The target is a type II toxin-antitoxin system PemK/MazF family toxin from Aureimonas.

Target sequence: MLTAISSATLLRRSPSGTAKRTRRATPIFRRGDIVRVPFPFVETNRTRNRPGLVVSNGTTSSRFGLLWVVMITGAGHEPWPEDVDVGPSHADFGLAIPSRIRVAKIAAISASQASLVGQIDKTILDAVMKRVRAIVGLD

Starting minibinder sequence: MRKFLEIKLVGRKENSDTGTELEFTFLAFSPDELEVMREALRQAFELIKNSGYTTITMTVSENEEEDDE

Folding the sequences together gives this model.
Amino acid sequence: MLTAISSATLLRRSPSGTAKRTRRATPIFRRGDIVRVPFPFVETNRTRNRPGLVVSNGTTSSRFGLLWVVMITGAGHEPWPEDVDVGPSHADFGLAIPSRIRVAKIAAISASQASLVGQIDKTILDAVMKRVRAIVGLD
Amino acid sequence: MRKFLEIKLVGRKENSDTGTELEFTFLAFSPDELEVMREALRQAFELIKNSGYTTITMTVSENEEEDDE
Repeated sequence: MLTAISSATLLRRSPSGTAKRTRRATPIFRRGDIVRVPFPFVETNRTRNRPGLVVSNGTTSSRFGLLWVVMITGAGHEPWPEDVDVGPSHADFGLAIPSRIRVAKIAAISASQASLVGQIDKTILDAVMKRVRAIVGLD
Repeated sequence: MRKFLEIKLVGRKENSDTGTELEFTFLAFSPDELEVMREALRQAFELIKNSGYTTITMTVSENEEEDDE
């Protein structure tokens, strides 16, 4: 008997106008978005913005402000076994150079640190998601 | 100058000649992001615990960009 109340609260917004500062637009990213996120250089104490593919669902972002991002690298680097090639349409997705999606290299970061670059197509996203599930043991 | 906390988890399966390694990198750039990082770690440990990895290495570093002063 625990379903009686939820629908009334779906539209709450709470204390929106009272003080001020109610809100800054929370970035909304979806699985399949290509983003830039700050990421450390190897063995340095600096970051630079690197492209990555959002694989988390929107609920994780909206509830926790958290993105799970698979890092993207240039196709000229040594391939890893689980890499997914982006293919010749990389520019259509917002990637300036030929690229690989490095499924075994995953970042977790606040959605507030990311900016939208583009979107991957459905076919490539499906291939990536299949490999993500396999590498983390959910297949 | 940007300070951040980095946690890196690397999982590896024993006797794998595939070289399969899974790298998680967790970043927090302010104290407000530590709650996000905690949830990310919770999710990652749930995945790793059921994934069949036999060796897990965790590195924690607190990084600061040196100013050019």

Every structure and every shift in binding described here comes from computation, not from experiment.

Q: Round 1 applies p.Phe26Ile/p.Phe29His to the starting binder, which serves as the parent sequence. Its Phe26, on the second strand, rests against target Trp68 and Ala108, and its Phe29, in the following loop, against target Pro38, Ile109 and Gln113. What happens?

A: The variant is predicted to bind far worse, so the parent sequence stays. It cannot be placed reliably on the target. Both mutations reduce hydrophobic bulk, a plausible cause, but their effects cannot be separated.

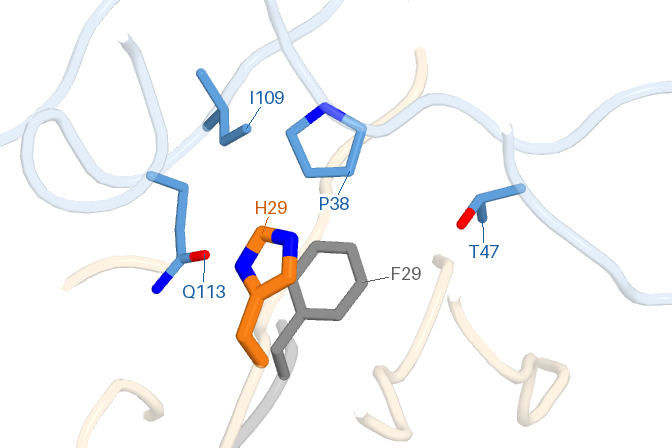
The site of p.Phe29His, with the old side chain in gray, the new one in orange, and target Pro38, Thr47, Ile109 and Gln113 in blue. Throughout, dashed lines are the polar contacts of just the one model drawn; some don't hold up in repeat predictions, and the text doesn't count them.

Q: What comes of p.Leu27Trp/p.Asn63Leu in round 2? Binder Leu27 touches target Pro40 and Ile109 and shares a backbone hydrogen bond with Ala108, while binder Asn63, on the third strand, meets target Asn45.

A: The modelled interface deteriorates sharply, leaving no dependable picture of the contacts. Tryptophan may be too large for leucine's place, though the other mutation could contribute.

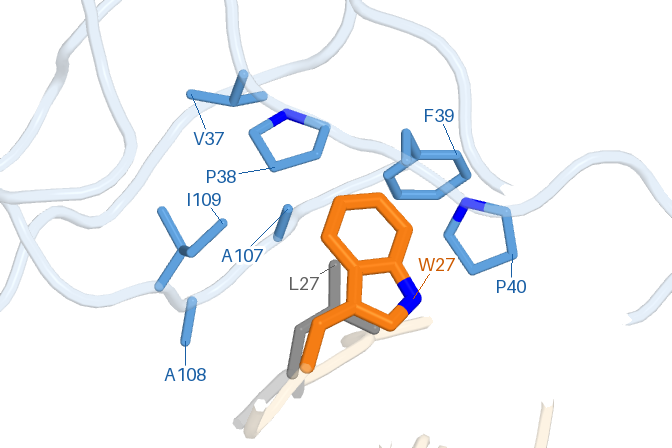
The p.Leu27Trp site, with the variant overlaid on the earlier pose, among target Val37, Pro38, Phe39, Pro40, Ala107, Ala108 and Ile109.

Q: Round 3 is p.Leu22Met, at a second-strand leucine that lies against target Ala104, Ile106 and Ile135. How does methionine compare?

A: It is predicted to diminish binding. Met22 keeps only Ile135; elsewhere, binder Glu23 gains contact with target Lys105 and binder Ala40 loses target Trp68. The flexible, unbranched side chain may fit less well, but the contacts do not establish a cause.

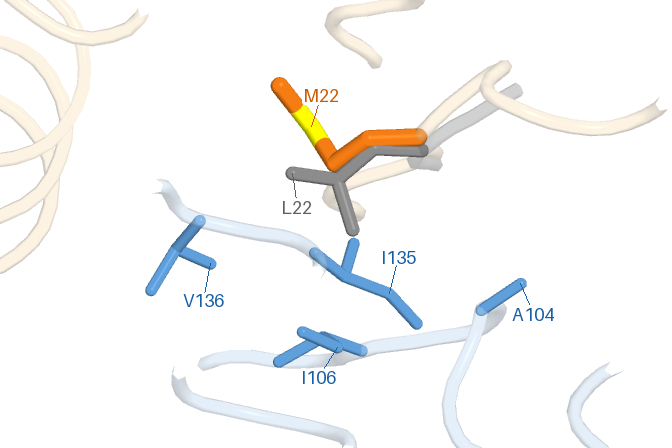
The p.Leu22Met site beside target Ala104, Ile106, Ile135 and Val136.

Q: How does p.Glu33Lys/p.Glu64Phe fare in round 4? Glu33, on the binder's helix, touches target Ser110 and hydrogen-bonds to Gln113. Binder Glu64 only grazes target Asn45.

A: This is expected to be a much weaker binder, and its position on the target is uncertain. Lysine cannot accept a hydrogen bond as glutamate can, which might break the link to Gln113, but neither mutation is tested alone.

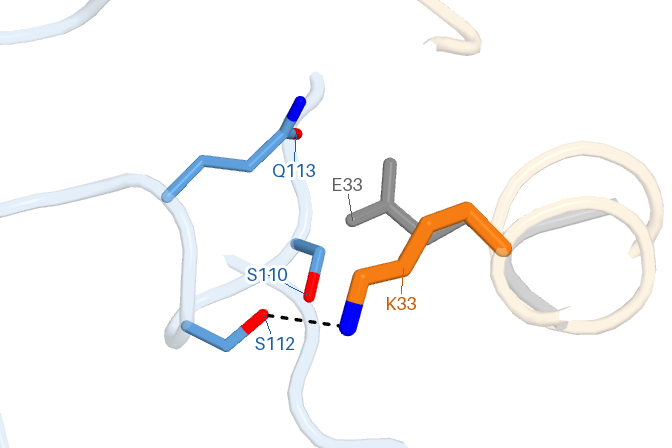
The p.Glu33Lys site with target Ser110, Ser112 and Gln113.

Q: Round 5 brings p.Glu23Gln/p.Leu27Phe. The backbone of binder Glu23 pairs with target Ala104 and Ile106, and binder Leu27 sits against target Pro40 and Ile109. What is the effect?

A: The pair is predicted to diminish binding greatly, and no trustworthy arrangement emerges. Glutamine could make the same backbone bonds, so suspicion falls on the ring at position 27, without proof.

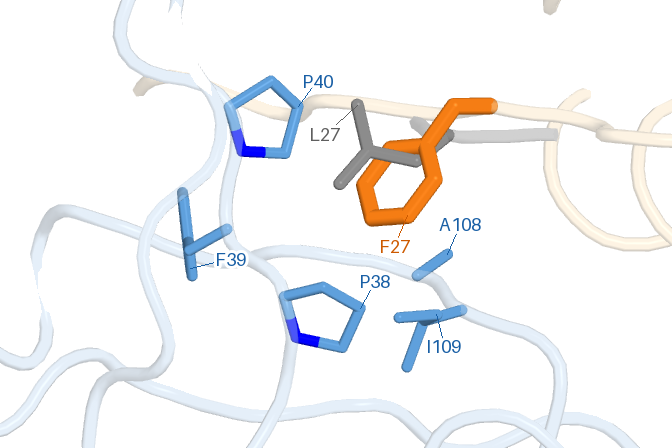
The p.Leu27Phe site among target Pro38, Phe39, Pro40, Ala108 and Ile109.

Q: In round 6, p.Thr20Val replaces a second-strand threonine that hydrogen-bonds to target Glu82 and touches Ile135. What follows?

A: The modelled interface deteriorates. Val20 makes no lasting target contact, and binder Ala40 parts from target Trp68. Valine has threonine's shape without its hydroxyl, suggesting that the polar group helps hold this end of the strand.

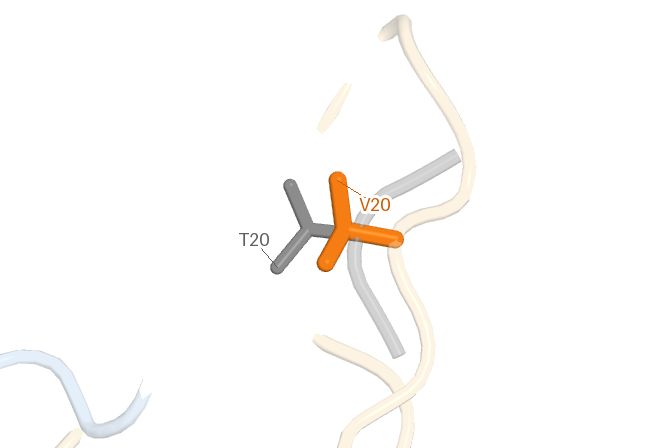
The p.Thr20Val site, with the old binder overlaid on the new pose and no target residue near enough to draw.

Q: What about p.Ala40Ile/p.Glu65Tyr in round 7? Ala40, on the binder's helix, faces target Leu66 and Trp68, and Glu65, on its third strand, just brushes target Asn45.

A: The variant is predicted to bind far worse, with no reliable placement. Isoleucine may crowd the space between helix and target, although the tyrosine cannot be ruled out.

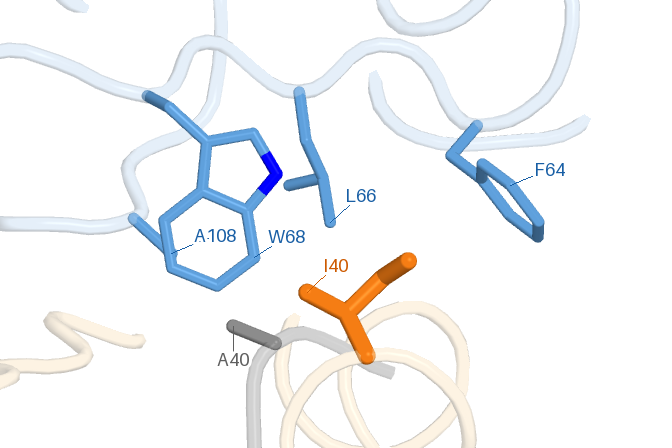
The p.Ala40Ile site facing target Phe64, Leu66, Trp68 and Ala108.

Q: Round 8 tests p.Leu27Glu alone, at the binder leucine next to target Pro40 and Ile109. How does it do?

A: A much weaker binder is expected, and its contacts cannot be assigned. Burying a charge against these nonpolar residues is probably costly. Together with the aromatic variants, this suggests a site suited to a medium-sized aliphatic side chain.

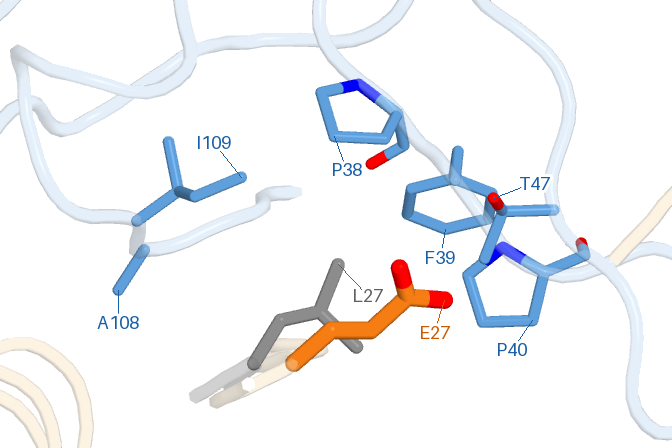
The p.Leu27Glu site, with the variant overlaid on the earlier pose, near target Pro38, Phe39, Pro40, Thr47, Ala108 and Ile109.

Q: In round 9, p.Ala40Gly removes the methyl group that the binder's helix sets against target Leu66 and Trp68. With what result?

A: The modelled interface improves, and this variant becomes the parent sequence. Gly40 hardly reaches either residue, and binder Phe29 loses target Ile109, so added contacts are not the explanation. Perhaps the helix settles more easily with less bulk here, which would also fit round 7.

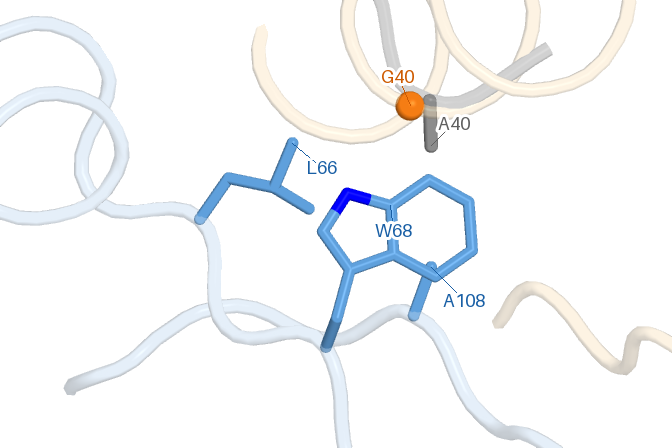
The p.Ala40Gly site facing target Leu66, Trp68 and Ala108.

Q: Round 10 is p.Thr25Phe. Binder Thr25 leans on target Phe39, and its backbone pairs with target Ile106 and Ala108. What does the swap do?

A: The design is predicted to bind worse. Phe25 keeps those interactions and adds target Pro40, Lys105 and Ala107, but binder Phe29 and Glu65 lose their links to target Thr47. The ring may win its local contacts at the expense of the fit nearby.

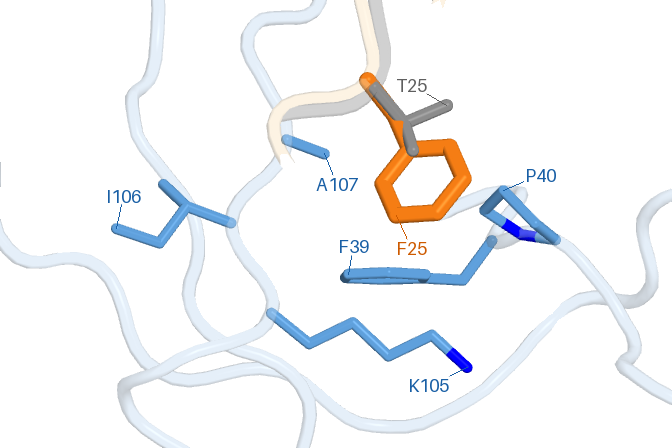
The p.Thr25Phe site with target Phe39, Pro40, Lys105, Ile106 and Ala107.

Q: How does p.Leu22Pro turn out in round 11, at the binder leucine touching target Ala104, Ile106 and Ile135?

A: Predicted binding is about the same, and the mutation is not kept. Pro22 retains only Ile135, binder Phe24 trades target Trp68 for Val136, and binder Ala44 picks up Trp68. Methionine sheds the same contacts at position 22, so these surrounding adjustments may be what compensates here.

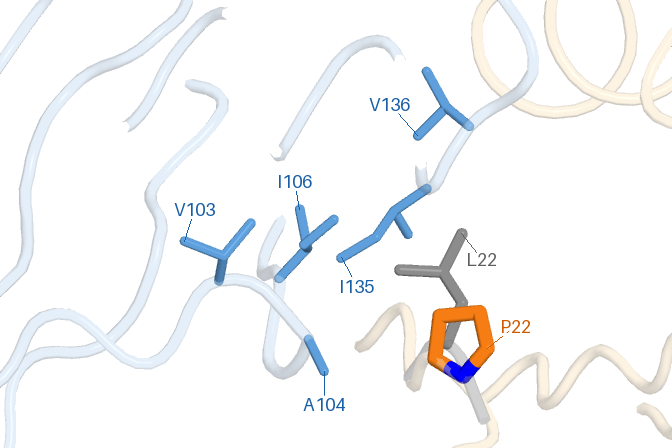
The p.Leu22Pro site beside target Val103, Ala104, Ile106, Ile135 and Val136.

Q: Round 12 introduces p.Gly19Glu/p.Glu62Leu on the binder's second and third strands, where neither old residue has a consistent target contact. What is the outcome?

A: The pair is predicted to boost binding and enters the parent sequence. Neither new residue steadily engages the target, and binder Arg2 loses its hydrogen bond to target Gln113, so the contacts do not explain the gain. Either mutation might stabilize the binder's own strands.

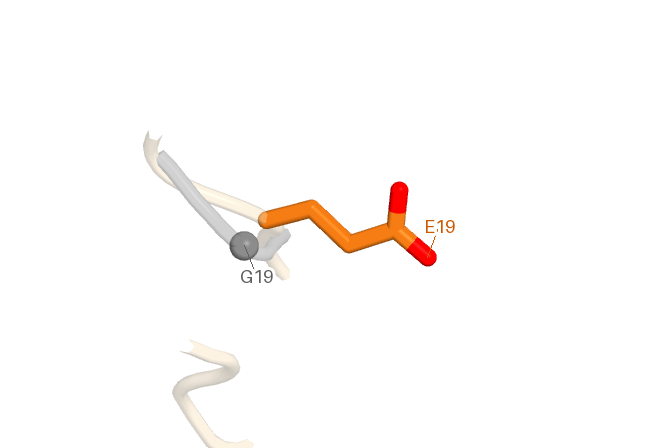
The p.Gly19Glu site, with no target residue close enough to show.

Q: What does p.Phe24Met/p.Glu65Gln do in round 13? Binder Phe24 lies against target Trp68 and Ile106. In this parent sequence, binder Glu65 touches target Arg46 and hydrogen-bonds to the side chain and backbone of Thr47.

A: The variant is expected to be a stronger binder and takes over as the parent sequence. Met24 keeps only Trp68. Gln65 preserves the Thr47 bonds, reaches target Pro40 and hydrogen-bonds to Asn45. Binder Arg2 regains target Gln113, binder Leu27 adds target Phe39, and binder Phe4 leaves target Asn45 and Thr47 for Pro40. An amide that both donates and accepts hydrogen bonds may suit this polar stretch, but the credit could belong to either mutation.

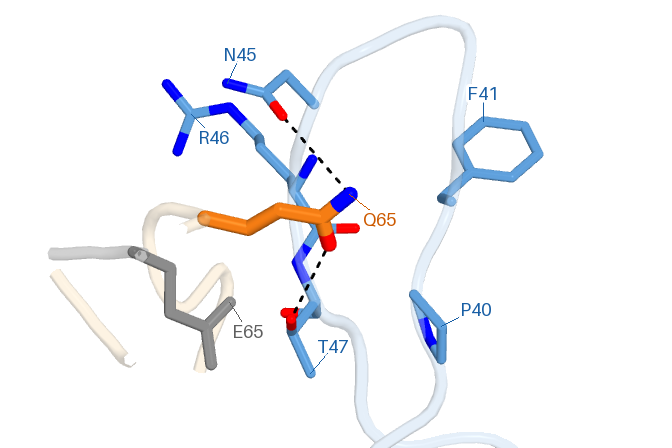
The p.Glu65Gln site among target Pro40, Phe41, Asn45, Arg46 and Thr47.

Q: Round 14 makes p.Thr25Asn, at the binder threonine that meets target Phe39 in the middle of the paired strand. How does asparagine do?

A: It is predicted to diminish binding. Asn25 holds the same contact and backbone bonds, yet binder Gln65 loses target Pro40 and Asn45. Threonine's branched side chain favors a strand conformation, which may help keep neighboring parts aligned.

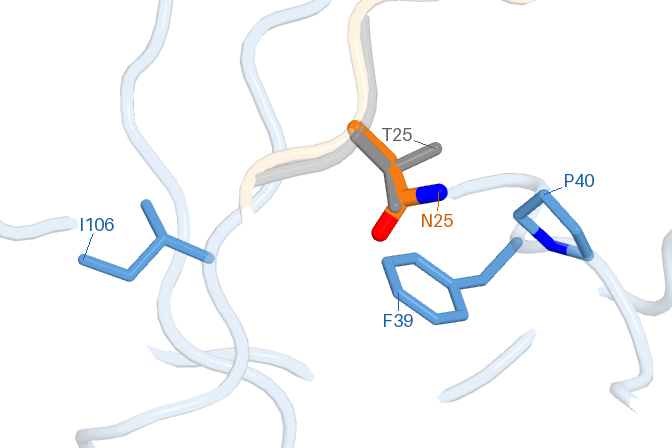
The p.Thr25Asn site with target Phe39, Pro40 and Ile106.

Q: And p.Phe4His/p.Thr25Phe in round 15? Phe4, on the binder's first strand, touches target Pro40, and binder Thr25 touches target Phe39.

A: The modelled interface deteriorates. His4 hydrogen-bonds to target Thr47, and Phe25 adds target Pro40 and Ala107. However, binder Leu27 loses target Phe39, and binder Gln65 loses Pro40 and its bond to Asn45. Round 10 makes Phe25 a likely contributor, while the histidine's effect is unresolved.

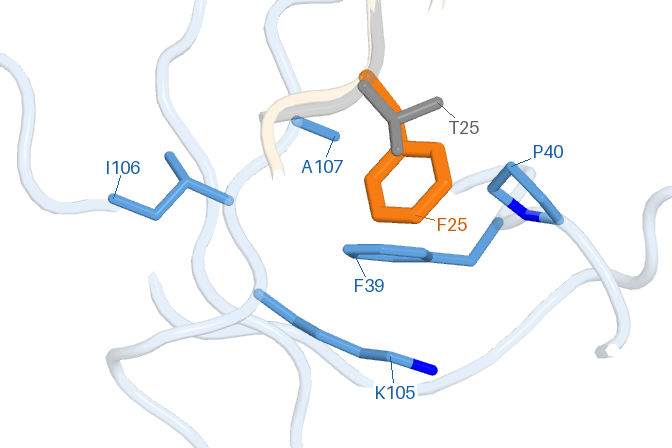
The p.Thr25Phe site in this double mutant, near target Phe39, Pro40, Lys105, Ile106 and Ala107.

Q: Round 16 alters binder loops with p.Tyr53Lys/p.Asp68Trp. Tyr53 hydrogen-bonds to the backbone of target Ile135, while Asp68 forms salt bridges with target Arg46 and Arg48 and a backbone bond with Thr47. What results?

A: The design is predicted to bind worse. Lys53 finds no stable partner on the target, and the binder's new tryptophan merely skims Arg46. Losing the charge pairing, the tyrosine's hydrogen bond or both could account for this.

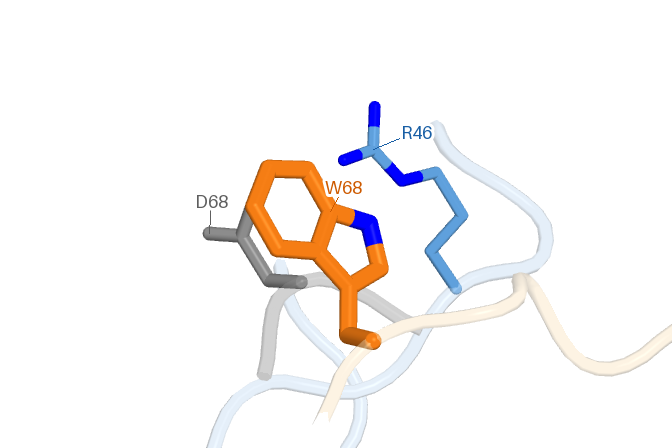
The p.Asp68Trp site by target Arg46, with the old binder overlaid on the new pose.

Q: Round 17 tries p.Thr25Phe/p.Ser51Ala. Binder Thr25 rests on target Phe39, and Ser51, in a binder loop, scarcely reaches target Val136 and Gly137. How does the combination fare?

A: It is expected to be a weaker binder. Ala51 settles against Val136 and Phe25 again adds target Pro40 and Ala107, but binder Phe4 loses Pro40 and binder Leu27 loses Phe39. As before, the large ring seems to displace its neighbors.

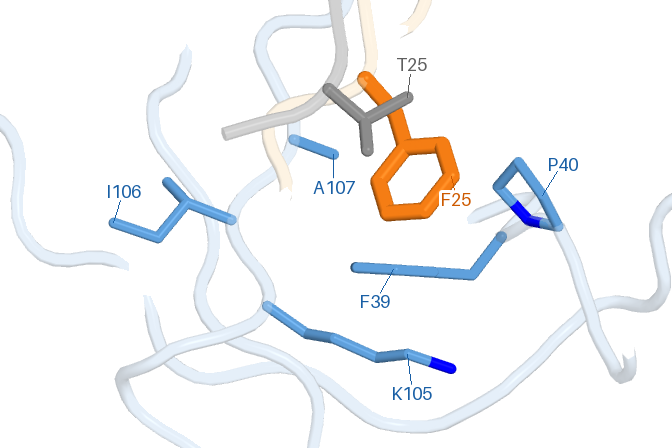
The p.Thr25Phe site, surrounded by target Phe39, Pro40, Lys105, Ile106 and Ala107.

Q: In round 18, p.Glu23Asp shortens a binder residue whose backbone bonds to target Ala104 and Ile106. What happens?

A: Predicted binding is essentially unchanged, and the parent sequence stands. Asp23 keeps only the Ile106 bond, and binder Leu22 loses its target contacts. These losses may be offset as binder Met24 reaches Ile106 and binder Gln65 bonds to the backbone of target Phe41.

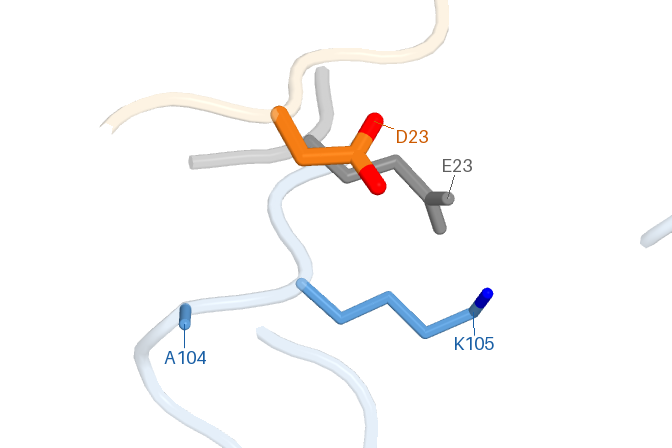
The p.Glu23Asp site beside target Ala104 and Lys105.

The best design overall comes from round 13 and carries p.Gly19Glu/p.Phe24Met/p.Ala40Gly/p.Glu62Leu/p.Glu65Gln. It is predicted to bind far better than the starting design, and its interface is modelled with confidence.

Final sequence: MRKFLEIKLVGRKENSDTETELEMTFLAFSPDELEVMREGLRQAFELIKNSGYTTITMTVSLNEQEDDE

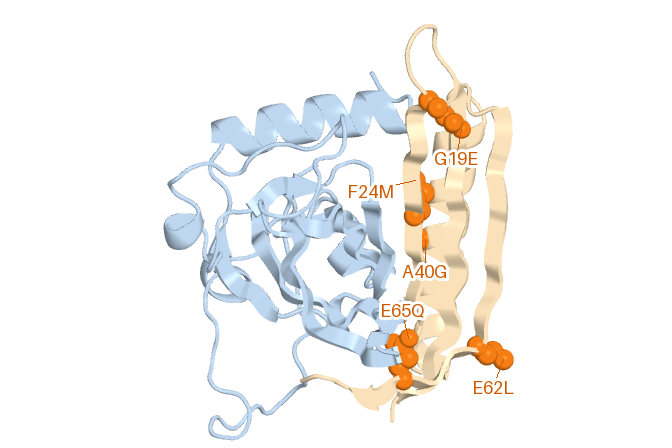
The whole final complex, with the target in pale blue, the binder in pale orange and the side chains that differ from the start as orange spheres.

The predictions favor a binder whose second strand pairs, through the backbone of positions 23, 25 and 27, with target Ala104, Ile106 and Ala108. Along that strand they prefer threonine at 20, compact threonine at 25, and leucine at 27 against target Phe39, Pro40 and Ile109. Binder Met24 and Phe26 cover target Trp68, and binder Phe29 covers target Pro38 and Ile109. Positions 22 and 23 allow some latitude, accepting proline and aspartate respectively.

On the binder's helix, the predictions favor glycine at 40, opposite target Leu66 and Trp68. The best design also has polar partners around this core: binder Glu33 for target Gln113, Tyr53 for the backbone of target Ile135, Gln65 for target Asn45 and Thr47, and an acidic tail, Glu66 and Asp68, for the target's Arg46 and Arg48 patch.

They argue against glutamate at binder position 27, phenylalanine or asparagine at 25, valine at 20 and methionine at 22. Aromatic rings at 27, bulk at 40, smaller residues at 26 and 29, lysine at 33 or 53, and tryptophan at 68 also look risky, though that evidence comes only from paired mutations. On this target, a larger side chain that touches more residues does not necessarily give better predicted binding.